# Side-chain replacements in a minibinder against a Diabrotica saposin B-type domain-containing protein

The target is a saposin B-type domain-containing protein from Diabrotica.

Target sequence: MGLTVFAKRTTEPEPTDEPEPEPEFDCDNCIIFTTVFKDLVEDGIPLDEIERKADTLCAVLPDYSIEYCEHNLLPKVDIIYDQLQDHTPEEVCENLELC

Starting binder sequence: HNLKRKIFRKIVRMLLRILRRKKERLIYSYIKKFIPIVRGLAHSPDEGELSEAEARRHRALLKQLRKDRNNFQRQYKDIMKEMAALNRLLQ

Co-folded model of the target and the binder:
Amino acid sequence: MGLTVFAKRTTEPEPTDEPEPEPEFDCDNCIIFTTVFKDLVEDGIPLDEIERKADTLCAVLPDYSIEYCEHNLLPKVDIIYDQLQDHTPEEVCENLELC
Amino acid sequence: HNLKRKIFRKIVRMLLRILRRKKERLIYSYIKKFIPIVRGLAHSPDEGELSEAEARRHRALLKQLRKDRNNFQRQYKDIMKEMAALNRLLQ
């Protein structure tokens, strides 16, 4: 919840181009990550090899999302691998509470 | 309230739907570009174990990945900025 008073003040006569906040790690970023991940799984790459190359999975994401990916998704690569056996990327991302 | 405001908000919501579709196409397009690059990196030995030829190929793949990611990131941020501006009109 943003500052309601602040939001009301920013809607008064202002320049047409307000700064946008930096995007945070979101459902779209998760879908990109898990979809690329699922492709490797379907290509037959074993979990231990995916774990060794996991930084590559995060490198597909925007710069602002890489740190979140490395700290929150890479530690869960084994869990995500298991879920991708039976679930779509969207379903996995819903389970991670990112979608 | 008046009919003009109701029509205006409907148009804004239609534009938001168009932008969401554009975002989805952008994401899909970049996933398709990323997959072969990531596969190439996944089949390479660990970076510390690479021959000179393998190291050059690995660096080339990383360079391509960063280039495509930067392009995607710029376009993605532009779409999100446009969507945020339209959402403010619905407030």
């Amino acid at each position: 919840m943003g500052l309601t008073v602040f939001a009301k003040r920013t809607t008064e006569p202002e320049p047409t181009d307000e700064p946008e906040p930096e995007p945070e790690f979101d459902c779209d970023n998760c879908i990109i990550f898990t979809t690329v991940f699922k492709d490797l799984v379907e290509d037959g790459i074993p979990l231990d090899e995916i774990e060794r190359k996991a930084d590559t999975l995060c490198a597909v994401l925007p710069d602002y999302s890489i740190e979140y990916c490395e700290h929150n998704l890479l530690p869960k690569v084994d869990i995500i691998y298991d879920q991708l056996q039976d679930h779509t990327p969207e379903e996995v991302c819903e389970n991670l509470e990112l979608c | 309230h008046n009919l003009k405001r109701k029509i205006f908000r409907k148009i804004v919501r239609m534009l938001l739907r168009i932008l969401r579709r554009k975002k989805e196409r952008l994401i899909y397009s970049y996933i398709k570009k990323f997959i072969p690059i990531v596969r190439g990196l996944a089949h390479s030995p660990d970076e510390g174990e690479l021959s000179e030829a393998e190291a050059r190929r690995h660096r080339a793949l990383l360079k391509q990945l960063r280039k495509d990611r930067n392009n995607f990131q710029r376009q993605y941020k532009d779409i999100m900025k446009e969507m945020a501006a339209l959402n403010r009109l619905l407030q």

All structures and binding changes described here are computational predictions, not experimental observations.

## I31G and Q73N

Binder Ile31, in helix 1, rests against target Ile32 and Thr35. Binder Gln73, in helix 2, contacts target Pro62 and Tyr64 and hydrogen-bonds to the Asp63 backbone. With I31G and Q73N, predicted binding is greatly weakened relative to the starting design, which remains the current lead.

The variant cannot be placed reliably on the target. Glycine removes a hydrophobic side chain and may loosen the helix, while asparagine has less reach than glutamine; either could be responsible.

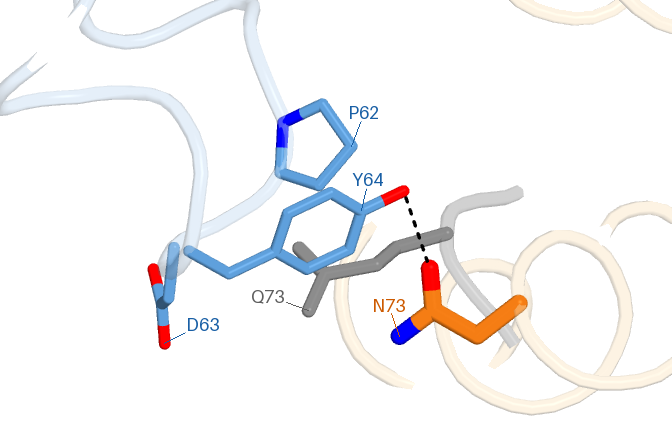
Q73N near target Pro62, Asp63 and Tyr64, with the old side chain in gray, the new one in orange and target residues in blue. Throughout, dashed lines are the polar contacts of just the one model drawn; some don't hold up in repeat predictions, and the text doesn't count them.

## H43E

Binder His43, at the end of helix 1, hydrogen-bonds to target Asp43 and touches Ile45. With H43E, recognition of the target is expected to deteriorate.

The glutamate brings a negative charge close to target Asp43, and binder Arg39 no longer lies against that residue. Charge repulsion is the likely cause, and histidine is retained.

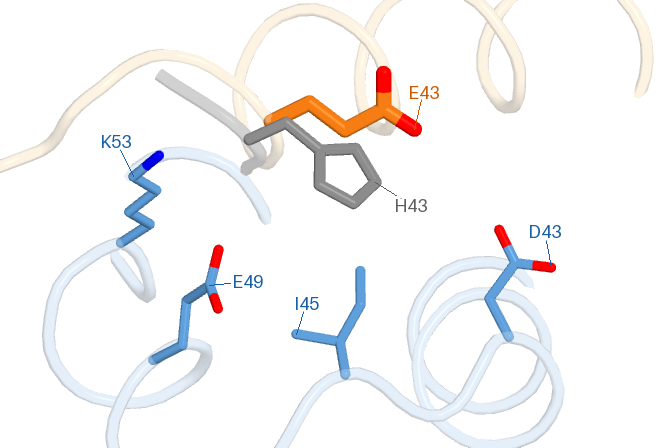
H43E with target Asp43, Ile45, Glu49 and Lys53.

## R69Y and A84E

In helix 2, binder Arg69 lies along target Val60, Leu61 and Pro62 and forms a salt bridge with Asp63; binder Ala84 has no persistent partner. Together, R69Y and A84E are predicted to reduce binding sharply and are not kept.

No dependable complex emerges. A rigid ring may fit poorly where the flexible arginine lay, although a contribution from A84E cannot be excluded.

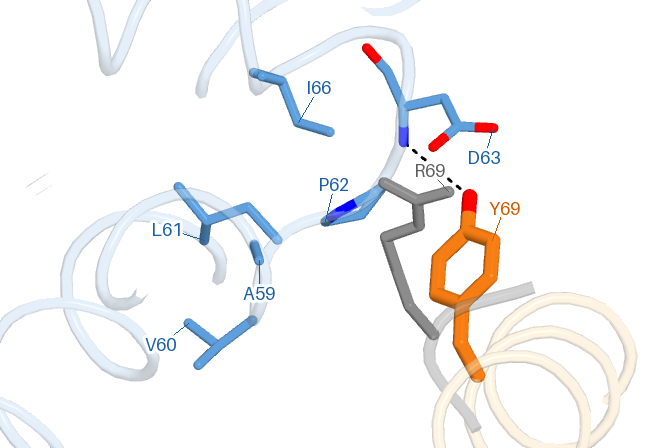
R69Y beside target Ala59 to Asp63 and Ile66.

## I27F, I35H, R39M and L41W

Along binder helix 1, Ile27 contacts target Asp28 and Ile32, Ile35 meets target Asp39, Arg39 pairs with target Asp39 and Asp43, and Leu41 touches target Thr56. Modelled target engagement with these replacements is far below that of the current lead, which stands.

The binding geometry is uncertain. Lost salt bridges and crowding by the new rings are plausible causes that cannot be separated.

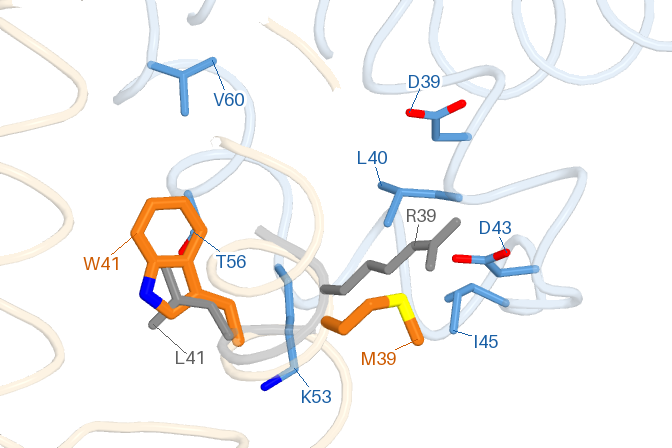
L41W and R39M with target residues including Asp39, Asp43, Lys53 and Thr56.

## D46N

Binder Asp46, in the loop between the helices, forms a salt bridge with target Arg52. The prediction for D46N is essentially no change in binding, and the replacement is not adopted.

Asparagine only grazes target Arg52, and binder Gln73 loses contact with target Tyr64. The salt bridge appears to contribute little, perhaps because water competes for both charges.

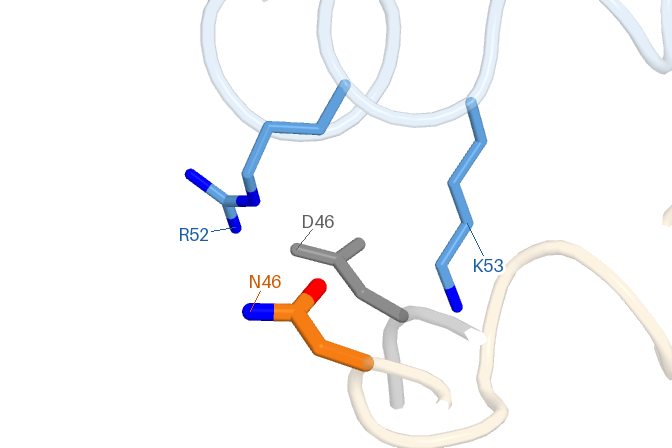
D46N with target Arg52 and Lys53.

## D46S

The same binder aspartate, the partner of target Arg52, is replaced by serine. Predicted binding is about unchanged relative to the current lead, which keeps Asp46.

Serine makes no lasting target contact, supporting the inference that this ion pair is dispensable.

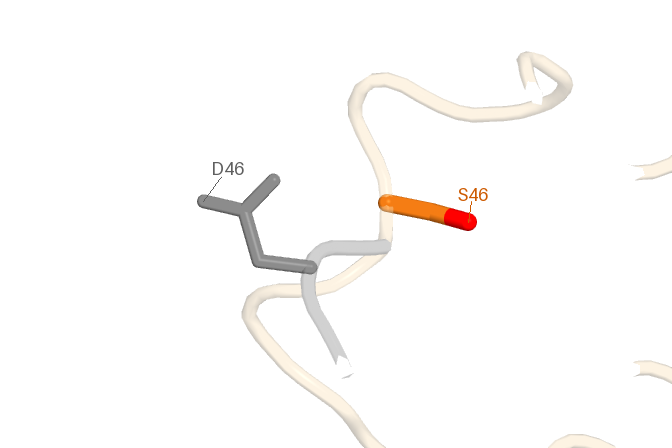
D46S, with the earlier binder superposed on the new pose.

## R39K, P45E, Y76K and K81Y

Binder Arg39 pairs with target Asp39 and Asp43, and loop residue Pro45 brushes target Lys53. In binder helix 2, Tyr76 hydrogen-bonds to target Asp26 and Asp28, and Lys81 touches target Glu20. When all four are replaced, recognition is expected to deteriorate, so the current lead stands.

Binder Lys39 preserves the salt bridges, Glu45 hydrogen-bonds to target Thr56, Lys76 pairs with target Asp26 and Asp28, and Tyr81 meets target Pro19. However, binder Leu41 loses target Thr56, His43 loses target Asp43 and Ile45, and Asp46 approaches the like-charged target Glu49. These disturbances around the end of helix 1 may outweigh the new polar contacts.

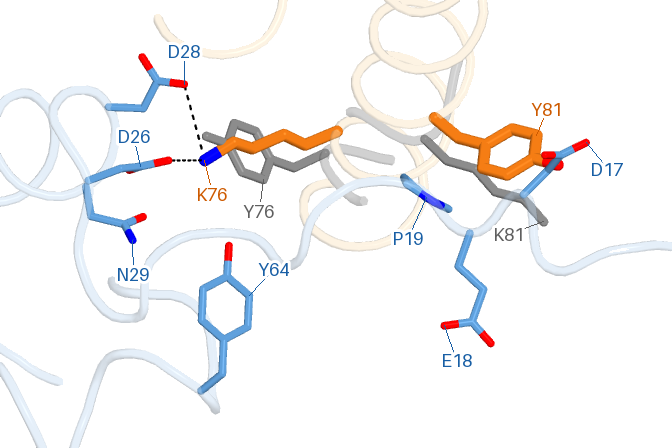
Y76K and K81Y with target residues including Pro19, Asp26, Asp28 and Tyr64.

## I31L and K77M

Binder Ile31 contacts target Ile32 and Thr35, while Lys77 in helix 2 leans on target Tyr64. I31L with K77M is predicted to enhance binding greatly, and this variant becomes the current lead.

Leucine keeps the same partners, and methionine reaches target Pro23 as well as Tyr64. Binder Arg39 loses its salt bridge to target Asp43, and binder Leu65 and Arg69 lose contact with target Val60. Methionine plausibly suits the proline and tyrosine rings better than a charged lysine, but neither replacement is tested alone.

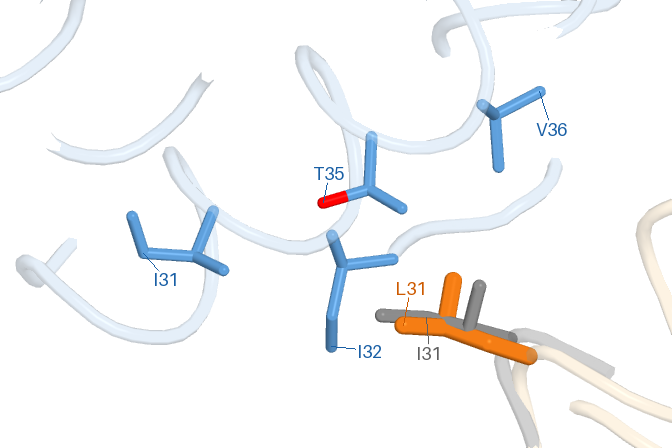
Binder replacement I31L with the target's Ile31, Ile32, Thr35 and Val36.

## L65M and K81L

In helix 2 of the current lead, Leu65 touches target Ala59, and Lys81 has no stable contact. Computed target engagement is reduced with L65M and K81L, and neither is kept.

Methionine only skims target Ala59, and binder Leu81 finds no partner. Binder Arg20 and Lys23 gain salt bridges to target Glu24, but hydrogen bonds to target Lys53 and Asp26 disappear, as does the contact of binder Met77 with target Pro23. A looser fit at position 65 may unsettle the wider interface.

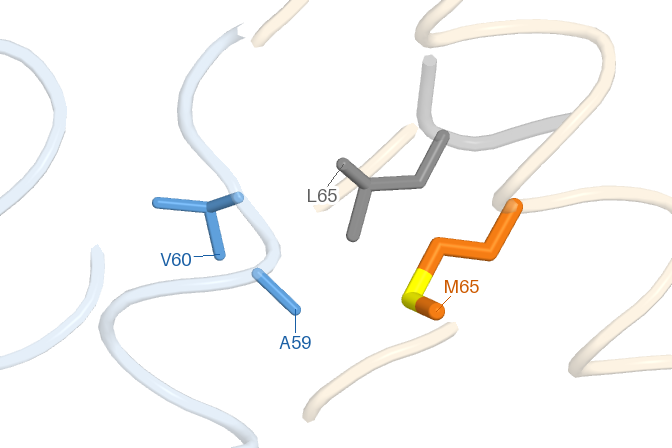
L65M with target Ala59 and Val60.

## Y30L, V38L, F72L and K81I

In binder helix 1, Tyr30 contacts target Ile32 and hydrogen-bonds to the Val60 backbone, while Val38 sits against target Val36 and Leu40. In helix 2, Phe72 meets target Ile32 and Pro62, and Lys81 is unengaged. The prediction for this variant is a large loss of binding, leaving the current lead in place.

No reliable bound arrangement is found. Removing two aromatic rings while enlarging the valine probably spoils the hydrophobic fit, although the individual effects are unknown.

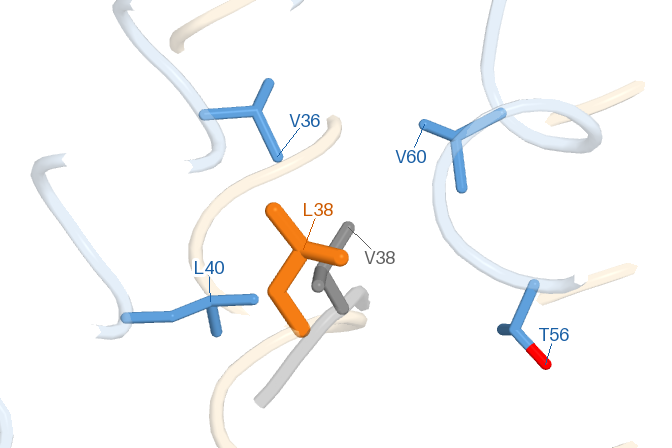
V38L with target Val36, Leu40, Thr56 and Val60.

## I27R, R39L, A42R and R69V

Binder Ile27 touches target Asp28 and Ile32, and Arg39 pairs with target Asp39. Binder Ala42, late in helix 1, makes a backbone hydrogen bond to target Lys53, and Arg69 contacts target Leu61 and Pro62. Predicted binding is greatly weakened relative to the current lead, and the variant is set aside.

Its contacts cannot be assigned with confidence. Long, charged side chains at formerly nonpolar positions may be hard to accommodate, and leucine cannot maintain the salt bridge.

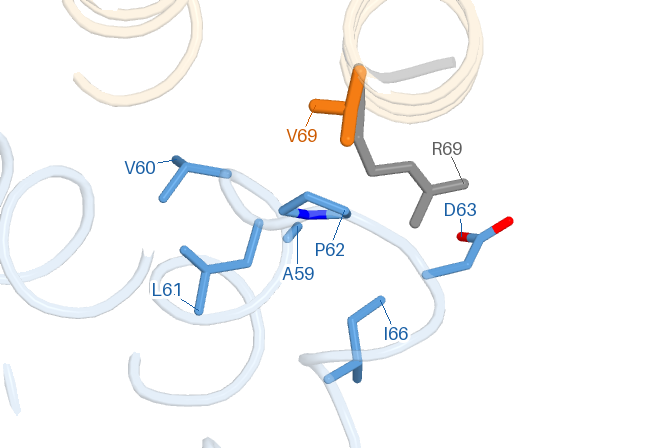
R69V beside target Ala59 to Asp63 and Ile66.

## L31F and R69K

Binder Leu31 lies against target Ile32 and Thr35, and Arg69 against target Leu61 and Pro62. With L31F and R69K, recognition is expected to deteriorate severely, and neither is carried forward.

The variant has no well-defined placement. Because lysine preserves the positive charge, crowding by phenylalanine is a reasonable suspicion, though the pairing leaves it unproven.

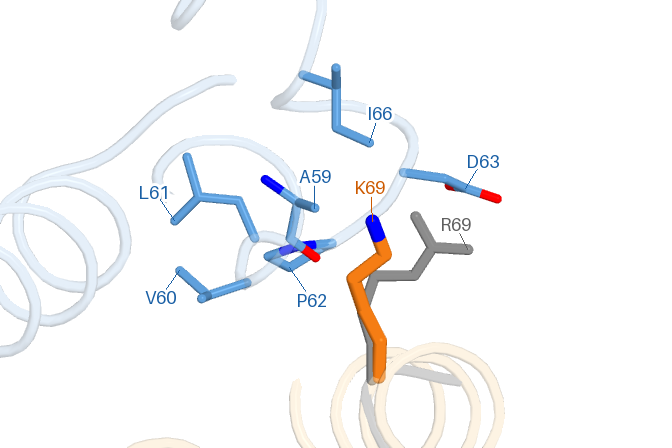
R69K, with the variant superposed on the earlier design's pose, beside target Ala59 to Asp63 and Ile66.

## F34P, L41V, L65R and R69M

In binder helix 1, Phe34 contacts target Val60, and Leu41 touches target Thr56 while making a backbone hydrogen bond to Lys53. Binder Leu65 and Arg69 together cover target Ala59, Leu61 and Pro62. These replacements are predicted to reduce binding drastically, and the current lead is retained.

No trustworthy complex results. Proline probably disrupts helix 1 as well as removing an aromatic contact, and the other replacements may add to the damage.

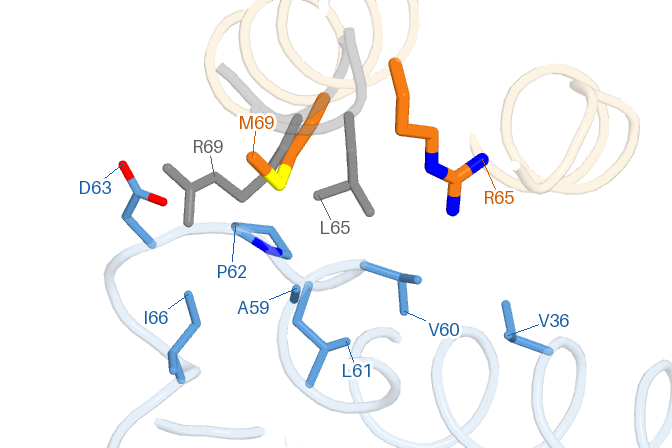
R69M and L65R with target Val36, Ala59 to Asp63 and Ile66.

## R69Q

Binder Arg69, resting on target Leu61 and Pro62, is here replaced alone. Modelled target engagement improves with R69Q, and this variant becomes the current lead.

Glutamine hydrogen-bonds to the backbone of target Leu61, and the binder shifts. Binder Arg20 and Lys23 now pair with target Glu24, and Arg39 regains target Asp43, while binder Tyr30, Ala42 and Ser44 lose hydrogen bonds. The gain may come from the new backbone bond, the repositioning or both. Position 69 evidently does not require a charge.

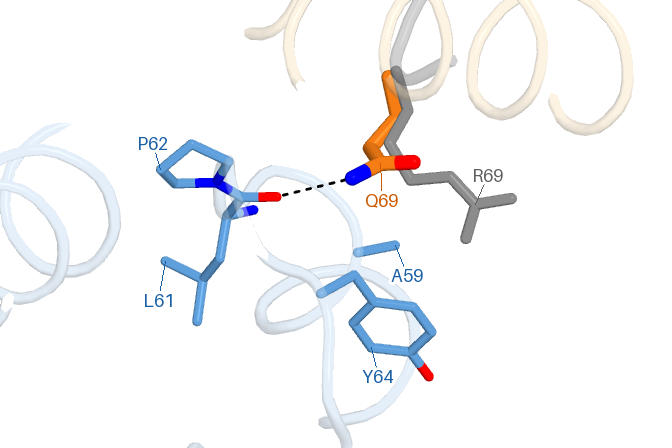
R69Q, with the earlier binder superposed on the new pose, near target Ala59, Leu61, Pro62 and Tyr64.

## R20L and L90V

Binder Arg20, in helix 1, forms a salt bridge with target Glu24, whereas Leu90, at the end of helix 2, has no regular partner. The prediction for R20L with L90V is a large loss of binding, and both are dropped.

Neither new side chain engages the target. The binder shifts, gaining hydrogen bonds but losing close contacts with target Thr56, Lys53 and Pro62. Removing a positive charge near an acidic stretch may contribute, but the contacts do not fully explain so large an effect.

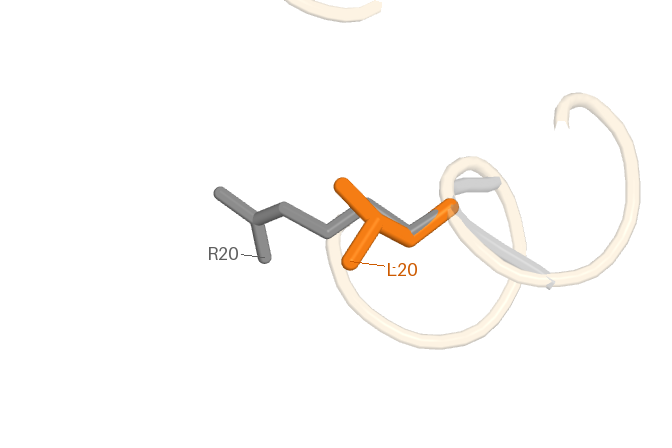
R20L, with the earlier binder superposed on the new pose.

## L31I, A42F, S44L and Q69R

Binder Leu31 contacts target Ile32 and Thr35, Ala42 touches target Leu40 and Lys53, loop residue Ser44 grazes target Glu49 and Lys53, and Gln69 bonds to the target Leu61 backbone. L31I and Q69R restore starting residues. With all four replacements, predicted binding is improved, and the variant becomes the current lead.

Binder Phe42 nestles among target Leu40, Ile45, Glu49, Ile50, Lys53 and Thr56, and both it and binder Leu44 make backbone hydrogen bonds to target Lys53. Binder Ile31 keeps the same partners, while Arg69 retains the backbone bond, touches target Val60 and Leu61, and pairs with Asp63. The pose shifts, giving up the salt bridges to target Glu24. Filling a partly hydrophobic hollow with phenylalanine is an attractive explanation, but no variant isolates it.

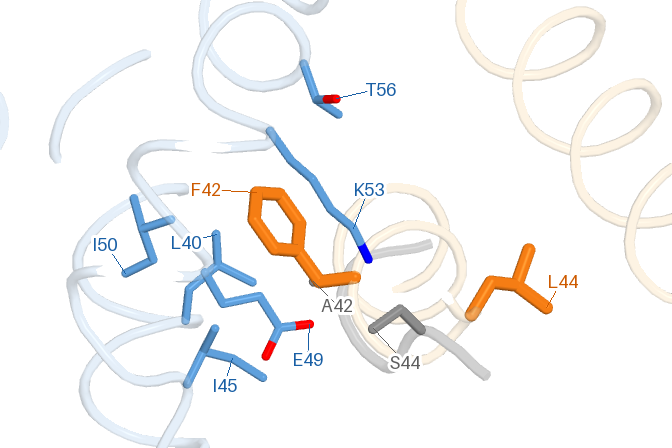
A42F and S44L with target Leu40, Ile45, Glu49, Ile50, Lys53 and Thr56.

## R69N and Y76E

Binder Arg69 engages target Val60, Leu61 and Asp63, and Tyr76 hydrogen-bonds to target Asp26 and Asp28. With R69N and Y76E, recognition is expected to continue largely unaltered, and the current lead stays.

Asparagine bonds to the backbone of target Ala59 and Leu61, while glutamate contacts and hydrogen-bonds to target Tyr64. Binder Arg20, Lys23 and Arg66 gain salt bridges to target Asp28, Asp26 and Asp63, respectively, which may compensate for the lost interactions.

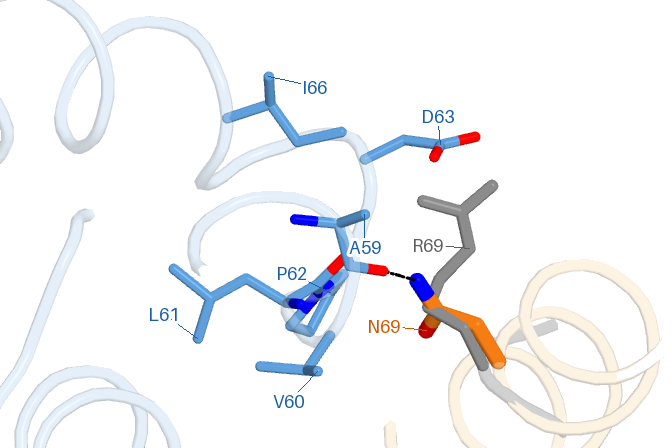
R69N beside target Ala59 to Asp63 and Ile66.

## A42F, S44L and K77M in combination

The highest-ranked design differs from the start by A42F, S44L and K77M. It is predicted to bind far better than the start, with a confidently modelled interface.

Final binder sequence: HNLKRKIFRKIVRMLLRILRRKKERLIYSYIKKFIPIVRGLFHLPDEGELSEAEARRHRALLKQLRKDRNNFQRQYMDIMKEMAALNRLLQ

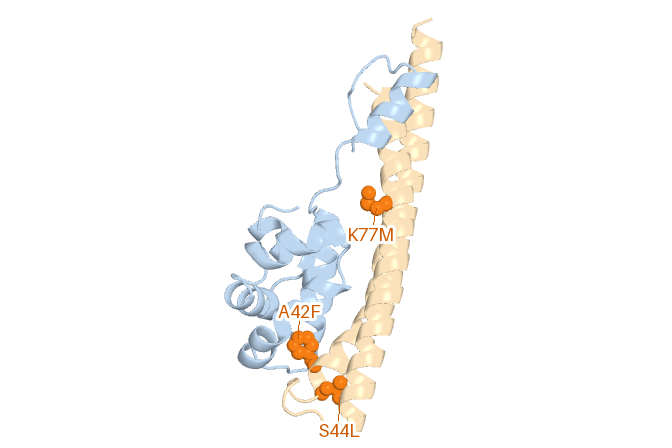
The whole final complex, with the target in pale blue, the binder in pale orange and side chains that differ from the start as orange spheres.

The predictions favor a closely fitted hydrophobic face, formed by binder Ile27, Ile31, Phe34, Val38, Leu41, Leu65 and Phe72, over target Ile32, Val36, Leu40, Thr56, Ala59, Val60 and Pro62. Position 31 accepts isoleucine or leucine. The best design extends this face with an aromatic ring at position 42, near target Ile45 and Ile50, and methionine at position 77, against target Pro23 and Tyr64.

Around that face, the models favor positive or hydrogen-bonding side chains opposite the target's acids: binder Lys23 and Tyr76 near target Asp28, and binder Arg39 and His43 near target Asp43. Position 69 suits a hydrogen-bond donor that reaches the target Leu61 backbone, whether arginine, glutamine or asparagine, depending on context. The charge at binder position 46 appears optional.

The clearest feature to avoid is a negative charge at binder position 43. Less certainly, since the evidence comes from combined replacements, the predictions disfavor glycine or proline within helix 1, extra bulk at positions 27, 31, 38 and 41, loss of the interface aromatics at 30, 34 and 72, and nonpolar substitutes for binder Arg20 or Arg39.